# Changes to a nanobody against a DUF4177 protein

The starting design was a 123-residue nanobody, modelled with its CDR loops and part of its framework against a DUF4177 domain-containing protein from Chloroflexota.

Target: MTHWRYRITTHTVADIRKQVPGSEQVEDVPPTIFCDDQGACYFDAAPNRLTDAIVSLLDQVGEEGWELVQIAFRPHEMVAFWKQPV

Starting design: QVQLVESGGGLVQAGGSLRLSCAASESLSSFNALGWFRQAPGPEREFVATILKRNGNTYYRNSVKGRFTISRDNAKNTVYLQMNNMKPEDTAVYYCAAISYDRDRPFSPYYYWGQGTQVTVSS

Predicted starting complex, target first:
Amino acid sequence: MTHWRYRITTHTVADIRKQVPGSEQVEDVPPTIFCDDQGACYFDAAPNRLTDAIVSLLDQVGEEGWELVQIAFRPHEMVAFWKQPV
Amino acid sequence: QVQLVESGGGLVQAGGSLRLSCAASESLSSFNALGWFRQAPGPEREFVATILKRNGNTYYRNSVKGRFTISRDNAKNTVYLQMNNMKPEDTAVYYCAAISYDRDRPFSPYYYWGQGTQVTVSS
């Protein structure tokens, strides 16, 4: 039976933008997500500087052996939930 | 205060065409995405089409692909929905919508809605 350790990390918008030079531009925002009543979702998953910065942060924690479980967004920050087998 | 005003709704025969307009009180460049939603009697509001500022990409509900086209005219601060080969199931109130992000609060977008325009497709 596998047991899990859990970890929560919190990243402000300012911390995220430090990951990639020039990500301070206003038009670099999260992909827009539209979902219809049938559960089909439409978003622009094309990379942008904010998305690249998020991936860089996630990769750093992942290199320490943590698997991402979930992300939650607040207006000014991203909260990531991680698990790791023990 | 952002205002979106739809026009161009009305009665159309099945197979016909109609063009909706949405006039914005601000420059379209202040929005990250613009779109159209619709609400038929009884059903919940559903997505129809969107156009993104960043790259101009467009996305459509599957049931309208190939029949509807979203476009914009930045000089006129106006978004359009061209609806061709219309069907009775397209009957709904159509709403113009816009989304903006604050660069300091990118994960909490602002939504803006028009008052809607009625579209009725008779058989």
């Amino acid at each position: 039976m596998t047991h899990w350790r859990y970890r929560i990390t919190t990243h402000t918008v300012a911390d995220i933008r430090k990951q990639v030079p020039g990500s301070e531009q206003v038009e670099d925002v999260p992909p827009t997500i539209f979902c219809d009543d049938q559960g089909a979702c439409y978003f622009d998953a094309a990379p942008n500087r904010l998305t690249d910065a998020i991936v860089s942060l996630l990769d750093q924690v992942g290199e320490e052996g943590w698997e991402l479980v979930q992300i939650a967004f607040r207006p000014h920050e991203m909260v990531a939930f991680w698990k790791q087998p023990v | 205060q952002v205002q979106l005003v739809e026009s161009g709704g009305g009665l159309v025969q099945a197979g016909g065409s109609l063009r909706l307009s949405c006039a914005a009180s601000e420059s379209l460049s202040s929005f990250n995405a613009l779109g159209w939603f619709r609400q038929a009697p009884g059903p919940e509001r559903e997505f129809v089409a969107t156009i993104l500022k960043r790259n101009g990409n467009t996305y459509y509900r599957n049931s309208v692909k190939g029949r509807f086209t979203i476009s914009r005219d930045n000089a006129k601060n106006t978004v359009y929905l061209q609806m061709n080969n219309m069907k009775p199931e397209d009957t709904a109130v159509y709403y113009c919508a816009a989304i903006s992000y604050d660069r300091d609060r990118p994960f909490s977008p602002y939504y803006y809605w028009g008052q809607g325009t009625q579209v009725t497709v008779s058989s």

All structures and binding effects here were computed and would need checking by experiment. Numbering runs sequentially along each chain, without an antibody scheme.

In CDR3, Pro106 and Phe107 sat in a largely hydrophobic target patch that included Val13, Pro30 and Phe73. Framework residues Phe37 and Phe47 covered target Phe34, while CDR2 held target Asp44 through a salt bridge from Arg54 and a hydrogen bond from Asn55. Each mutant was built on the current lead, initially this design.

## D104E and F107W

With D104E and F107W, predicted affinity rose. Trp107 kept most of phenylalanine's neighbours but traded target Leu50 and Ile54 for Pro75 and His76, adding a backbone-to-backbone hydrogen bond with Pro75. Glu104 only grazed the target, lacking aspartate's backbone hydrogen bond to His76. The broader ring seemed the likelier source of the gain, though neither change was isolated. Both were carried forward.

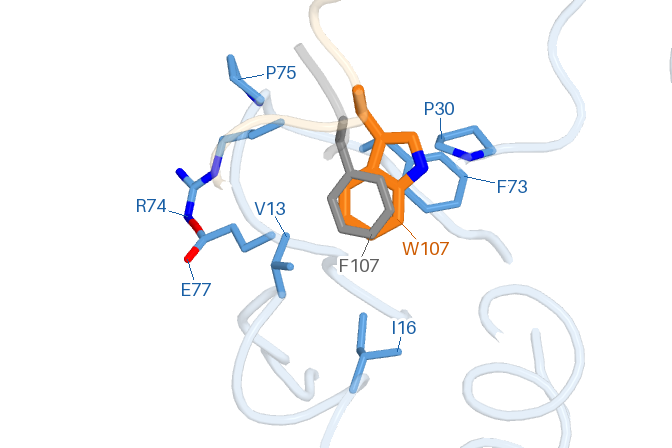
F107W, with the old side chain gray, the new one orange, and target residues including Ile16, Phe73 and Pro75 blue. These views use one predicted model apiece and draw its polar contacts as dashes; some don't hold up in repeat predictions, and the text doesn't count them.

## L34T and L52T

Relative to the current lead, L34T and L52T weakened the modelled interaction. Leu52 had rested against target Ile33 and Asp44, whereas the shorter, polar threonine made no lasting contact. Neighbouring Lys53 and Arg54 lost their salt bridges to target Glu27 and Asp44, suggesting that CDR2 had loosened. Binder position 34 had no steady contact either way but may have acted through the fold.

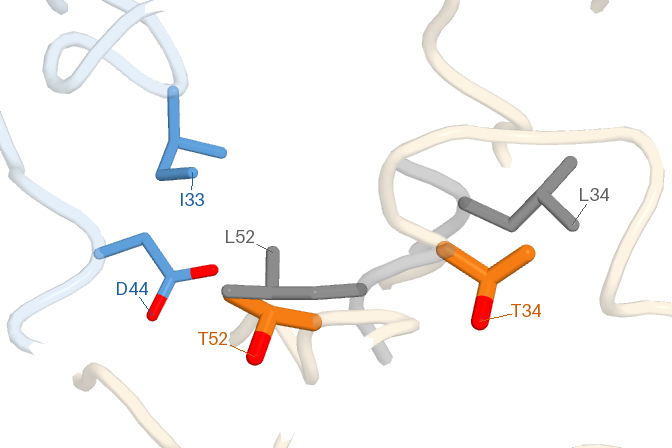
L52T and L34T, shown with target Ile33 and Asp44.

## A33R and L52V

The A33R and L52V mutant's computed affinity increased. Binder Ala33 had only brushed target Phe34; arginine lay against target Ile33 and hydrogen-bonded to the backbone of Pro30 and Thr32. Val52 retained just a light touch on target Asp44, and some contacts elsewhere lapsed. Arginine's long reach to exposed backbone plausibly outweighed those losses. Both changes entered the current lead.

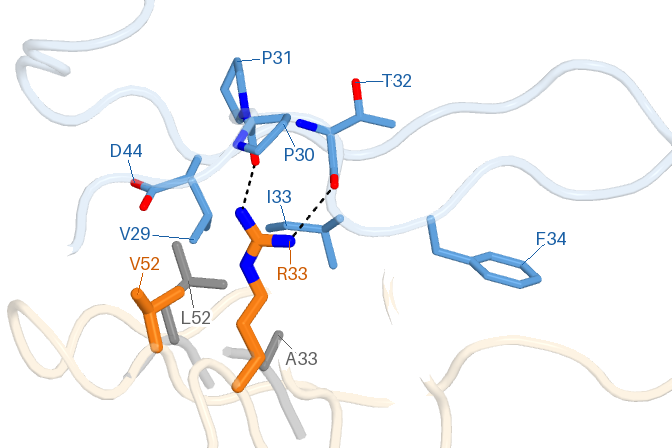
A33R and L52V with target Pro30, Thr32, Ile33 and Asp44.

## E104W and W107F

With E104W and W107F, expected affinity fell sharply, and the mutant could not be placed reliably. Glu104 had been peripheral, while Trp107 had spanned the target patch from Ile16 to Pro75. A tryptophan at 104 apparently could not make up for the one removed, or caused trouble of its own.

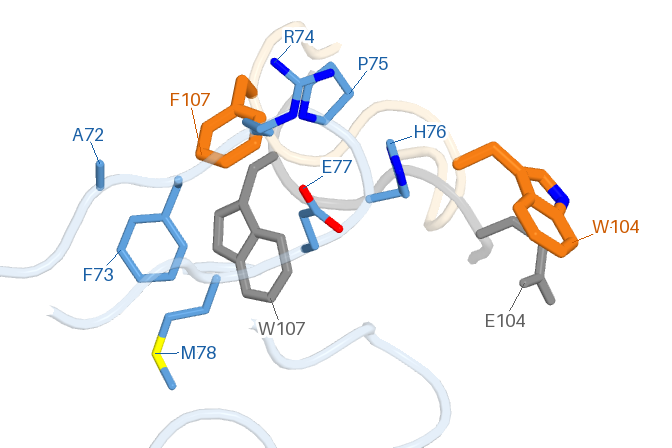
W107F and E104W laid onto the earlier pose, beside target Phe73, Pro75 and His76.

## N32V and Y101R

Compared with the current lead, N32V and Y101R made predicted binding far weaker, leaving no trustworthy arrangement. Binder Asn32 had skimmed target Glu27 and Val29, and Tyr101 had covered target Val29 and Pro30. A charged arginine probably suited that nonpolar pair poorly, although the valine may have contributed.

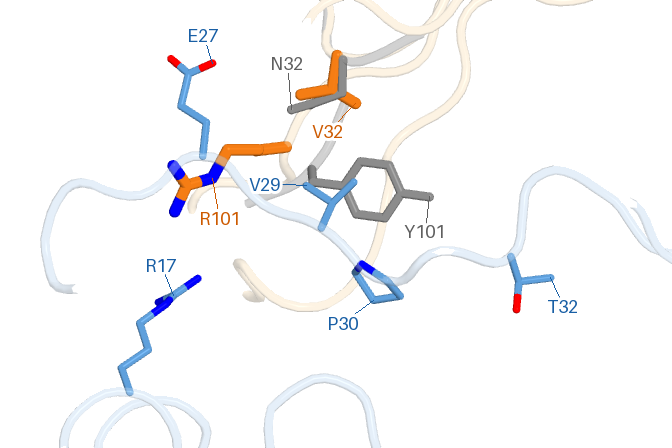
Y101R and N32V overlaid on the earlier pose, near target Glu27, Val29 and Pro30.

## R103P and P106S

The R103P and P106S mutant's modelled affinity dropped steeply, and its position became uncertain. Arg103 had hydrogen-bonded through its backbone to target Arg17, and Pro106 had nestled against target Val13 and Pro30. Proline restricts the backbone and lacks an amide hydrogen, so adding one and removing another may have reshaped CDR3.

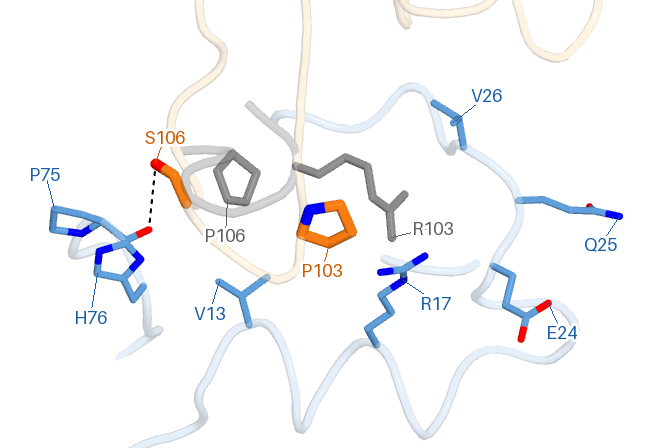
R103P and P106S with target Val13, Arg17 and Glu24.

## S108L and Y111I

After S108L and Y111I, predicted affinity was much lower, with no dependable placement. Ser108 had sat against target Pro75, where leucine may have been too bulky. Tyr111 had only brushed target Ile33 and Phe34, so any cost of losing its ring may have lain in support for the loop.

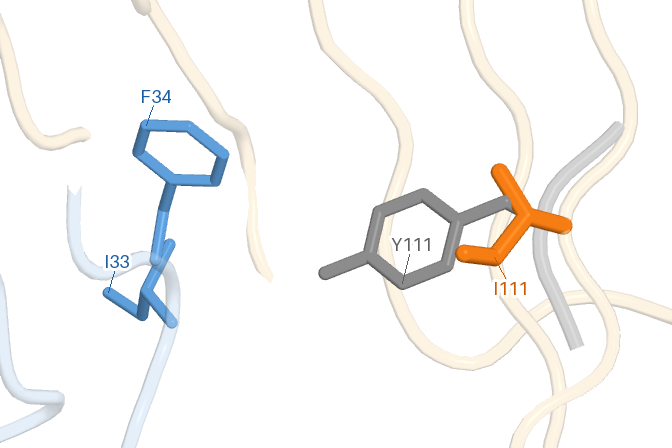
Y111I laid onto the earlier pose, near target Ile33 and Phe34.

## Y101A and S108N

Against the current lead, Y101A and S108N greatly weakened the computed interaction, and no convincing complex emerged. Alanine removed the ring that had covered target Val29 and Pro30, while asparagine enlarged the side chain beside target Pro75. Lost packing, crowding or both could have been responsible.

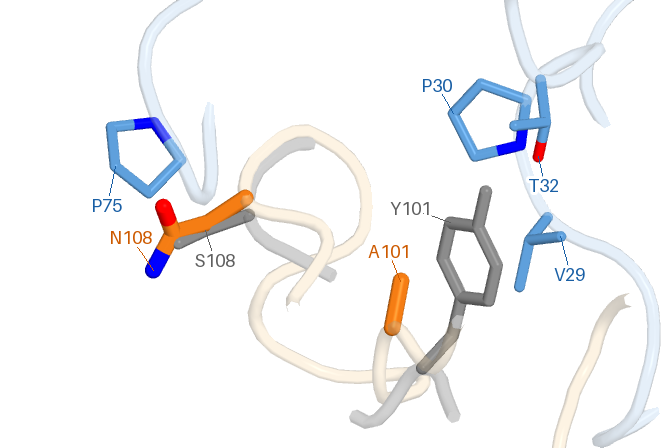
Y101A and S108N with target Val29, Pro30 and Pro75.

## Y101L and W107L

The Y101L and W107L mutant's expected affinity decreased markedly, and its binding geometry was unresolved. Both original rings had touched target Pro30, with Trp107 also reaching Phe73 and Pro75. Leucine kept both positions hydrophobic, which suggested that ring size or flatness mattered in at least one.

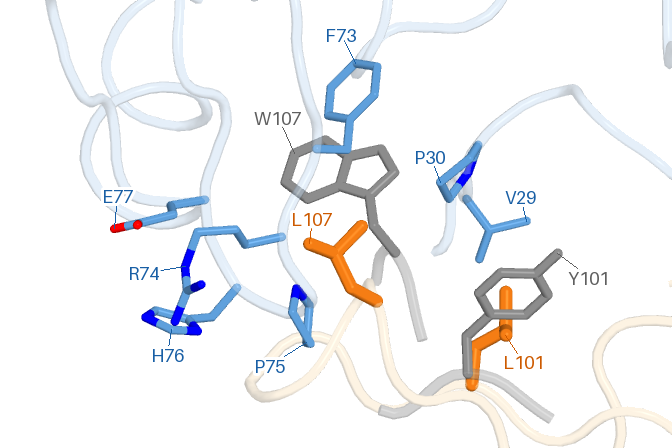
W107L and Y101L overlaid on the earlier pose, with target Val29, Pro30 and Phe73.

## R105D and W107F

With R105D and W107F, predicted affinity fell a long way. Asp105 kept arginine's contact with target Pro75 and added a hydrogen bond to the backbone of His76. Phe107 stayed in the hydrophobic patch but lost tryptophan's contacts with target Pro75 and His76, including the backbone bond. Binder Thr50 and Tyr59 also came away from target Ile33, hinting at a wider shift.

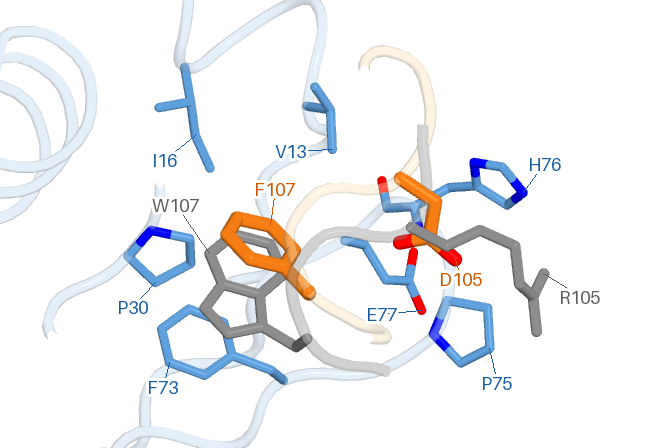
W107F and R105D with target Phe73, Pro75 and His76.

## R103L and P106Y

Relative to the current lead, R103L and P106Y made modelled binding much weaker, without a credible docked position. Leucine could not reproduce arginine's side-chain hydrogen bonds to the target backbone at Glu24 and Val26. Tyrosine replaced a compact, rigid residue against target Val13 and Pro30, and may have crowded that spot or altered the turn.

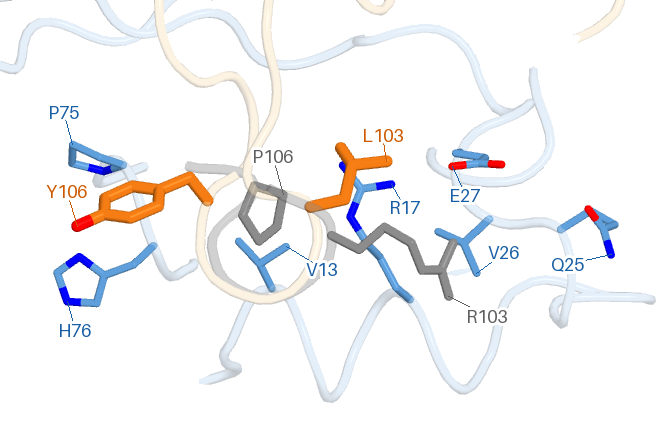
R103L and P106Y with target Val13, Arg17 and Val26.

## Y101F and R103K

The Y101F and R103K mutant's predicted affinity increased. Phe101 covered target Val29 and Pro30 as tyrosine had, so the hydroxyl appeared dispensable. Lys103 kept the backbone hydrogen bond to target Arg17 and lost the bonds to Glu24 and Val26, but no longer held its positive charge close to Arg17. Reduced repulsion may have helped. Both changes were carried forward.

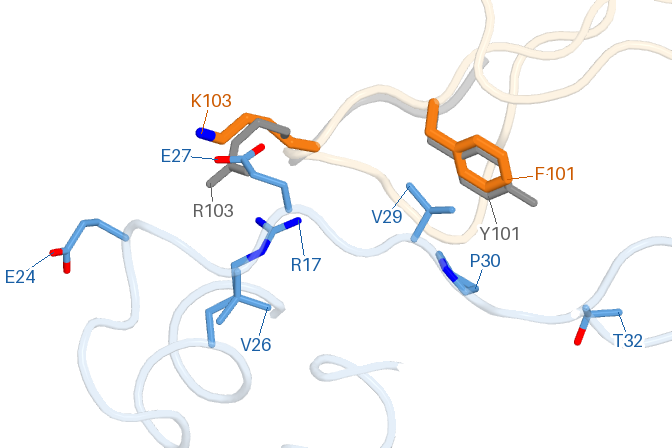
R103K and Y101F with target Arg17, Val29 and Pro30.

## T50G and Y59V

With T50G and Y59V, computed affinity stayed about the same. Gly50 retained little of threonine's contact with target Ile33. Val59 lost tyrosine's hydrogen bonds to target Asp44 and Ala45, lying against Ile33 and Tyr42. New contacts may have compensated: Val52 met target Ile33, and Lys103 formed a salt bridge with target Asp28. The changes were not kept.

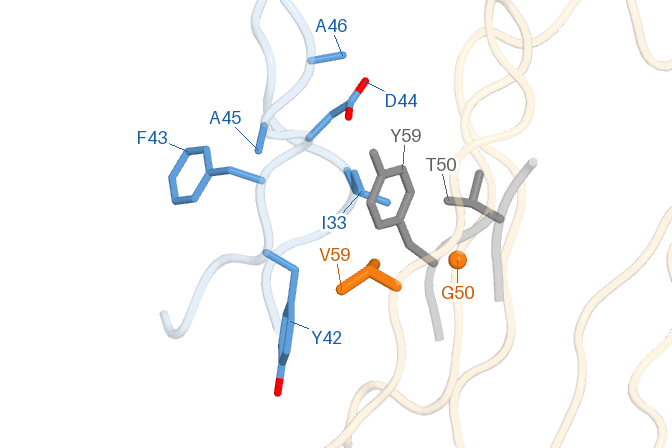
Y59V and T50G with target Ile33, Tyr42 and Asp44.

## L34F and Y59V

Compared with the current lead, L34F and Y59V made the predicted interaction far weaker. Val59 again lacked tyrosine's hydrogen bonds, and binder positions 33, 50 and 59 all lost their hold on target Ile33. Like leucine, the new phenylalanine made no steady target contact. Because Y59V had been tolerated alongside T50G, extra bulk within the nanobody's fold was the likelier cause.

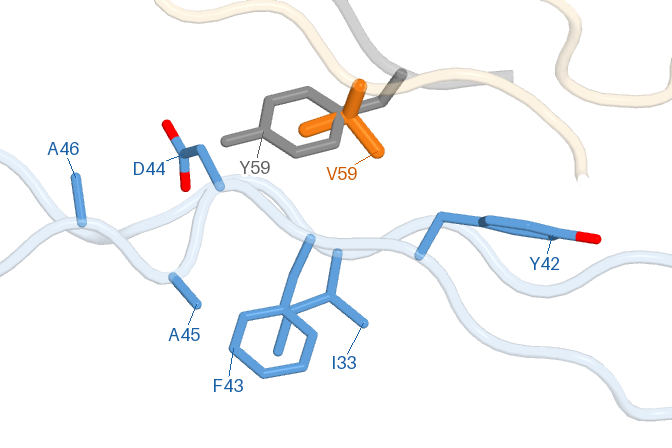
Y59V with target Ile33, Tyr42 and Asp44.

## N57G and P106V

The N57G and P106V mutant's modelled affinity decreased greatly, and its orientation was unclear. Asn57 had made only glancing contact with target Asp44 and Ala46, whereas Pro106 had fitted against target Val13 and Pro30. Valine is also nonpolar, so proline's backbone constraint may have mattered, though glycine could also have loosened CDR2.

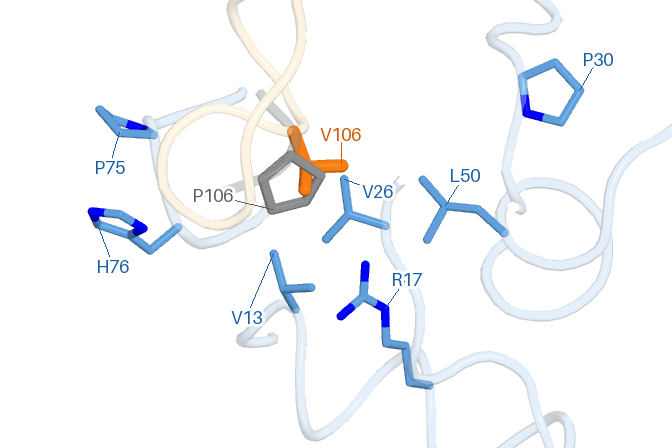
P106V with target Val13, Pro30 and Leu50.

## F101Y and W107F

After F101Y and W107F, expected affinity dropped heavily, and the complex could not be modelled with confidence. Tyr101 had covered target Val29 and Pro30 in earlier leads, so suspicion fell mainly on losing tryptophan's fit around target Pro75. The contacts did not explain why Phe107 had been workable at the start.

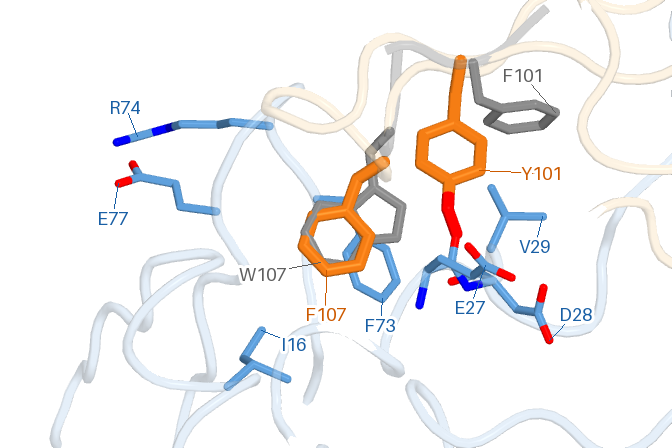
W107F and F101Y with target Ile16, Val29 and Phe73.

## W107D and Y111M

Relative to the current lead, W107D and Y111M severely weakened computed binding, leaving no reliable structure for the pair. Aspartate put a small, charged group where tryptophan had met target Ile16, Phe73 and the acidic Glu77, probably a poor match. Met111 replaced a ring that had only grazed target Ile33.

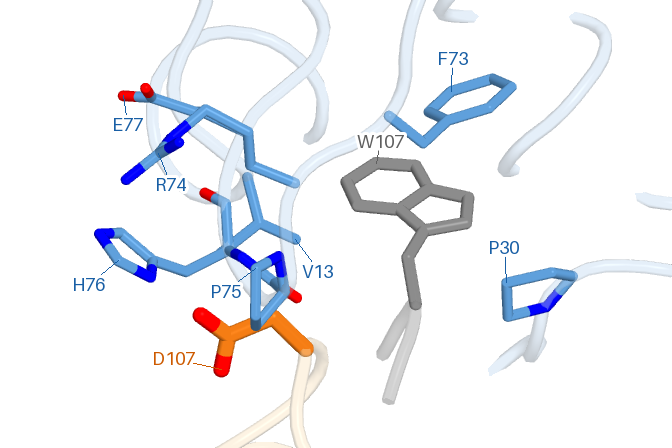
W107D laid onto the earlier pose, with target Pro30, Phe73 and Glu77.

## The resulting design

The best design carried A33R, L52V, Y101F, R103K, D104E and F107W. It was predicted to bind far better than the starting design, with moderate confidence in its modelled interface.

Final design: QVQLVESGGGLVQAGGSLRLSCAASESLSSFNRLGWFRQAPGPEREFVATIVKRNGNTYYRNSVKGRFTISRDNAKNTVYLQMNNMKPEDTAVYYCAAISFDKERPWSPYYYWGQGTQVTVSS

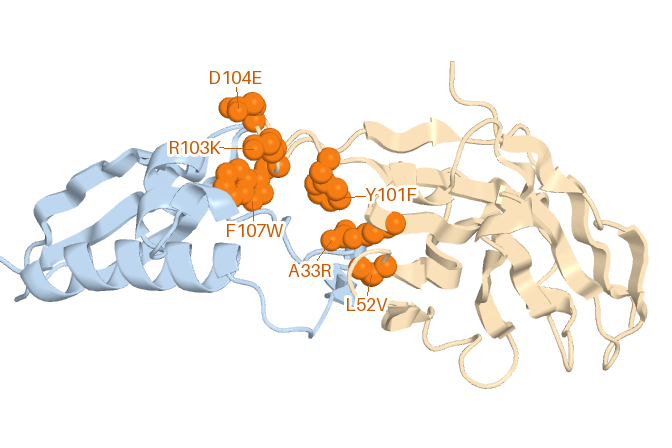
The whole final complex, with the target pale blue, the binder pale orange and side chains that differ from the start as orange spheres.

## What the predictions favored

Because changes came in pairs, preferences at single positions remained inferences. The predictions favored a CDR3 with tryptophan at 107 against target Ile16, Pro30, Phe73 and Pro75, proline at 106, an aromatic ring at 101 over target Val29 and Pro30, and a small residue at 108. Lysine suited 103, keeping the backbone bond to target Arg17 without close charge repulsion.

Elsewhere, the favored binder reached the target backbone with Arg33, covered target Phe34 with Phe37 and Phe47, and offered Arg54 and Asn55 as polar partners to target Asp44, though these last four were never varied. Binder positions 50 and 59 accepted smaller residues together. The predictions argued against shrinking or charging 107, removing the ring at 101, replacing Pro106, enlarging 108 or disturbing the binder's Leu34.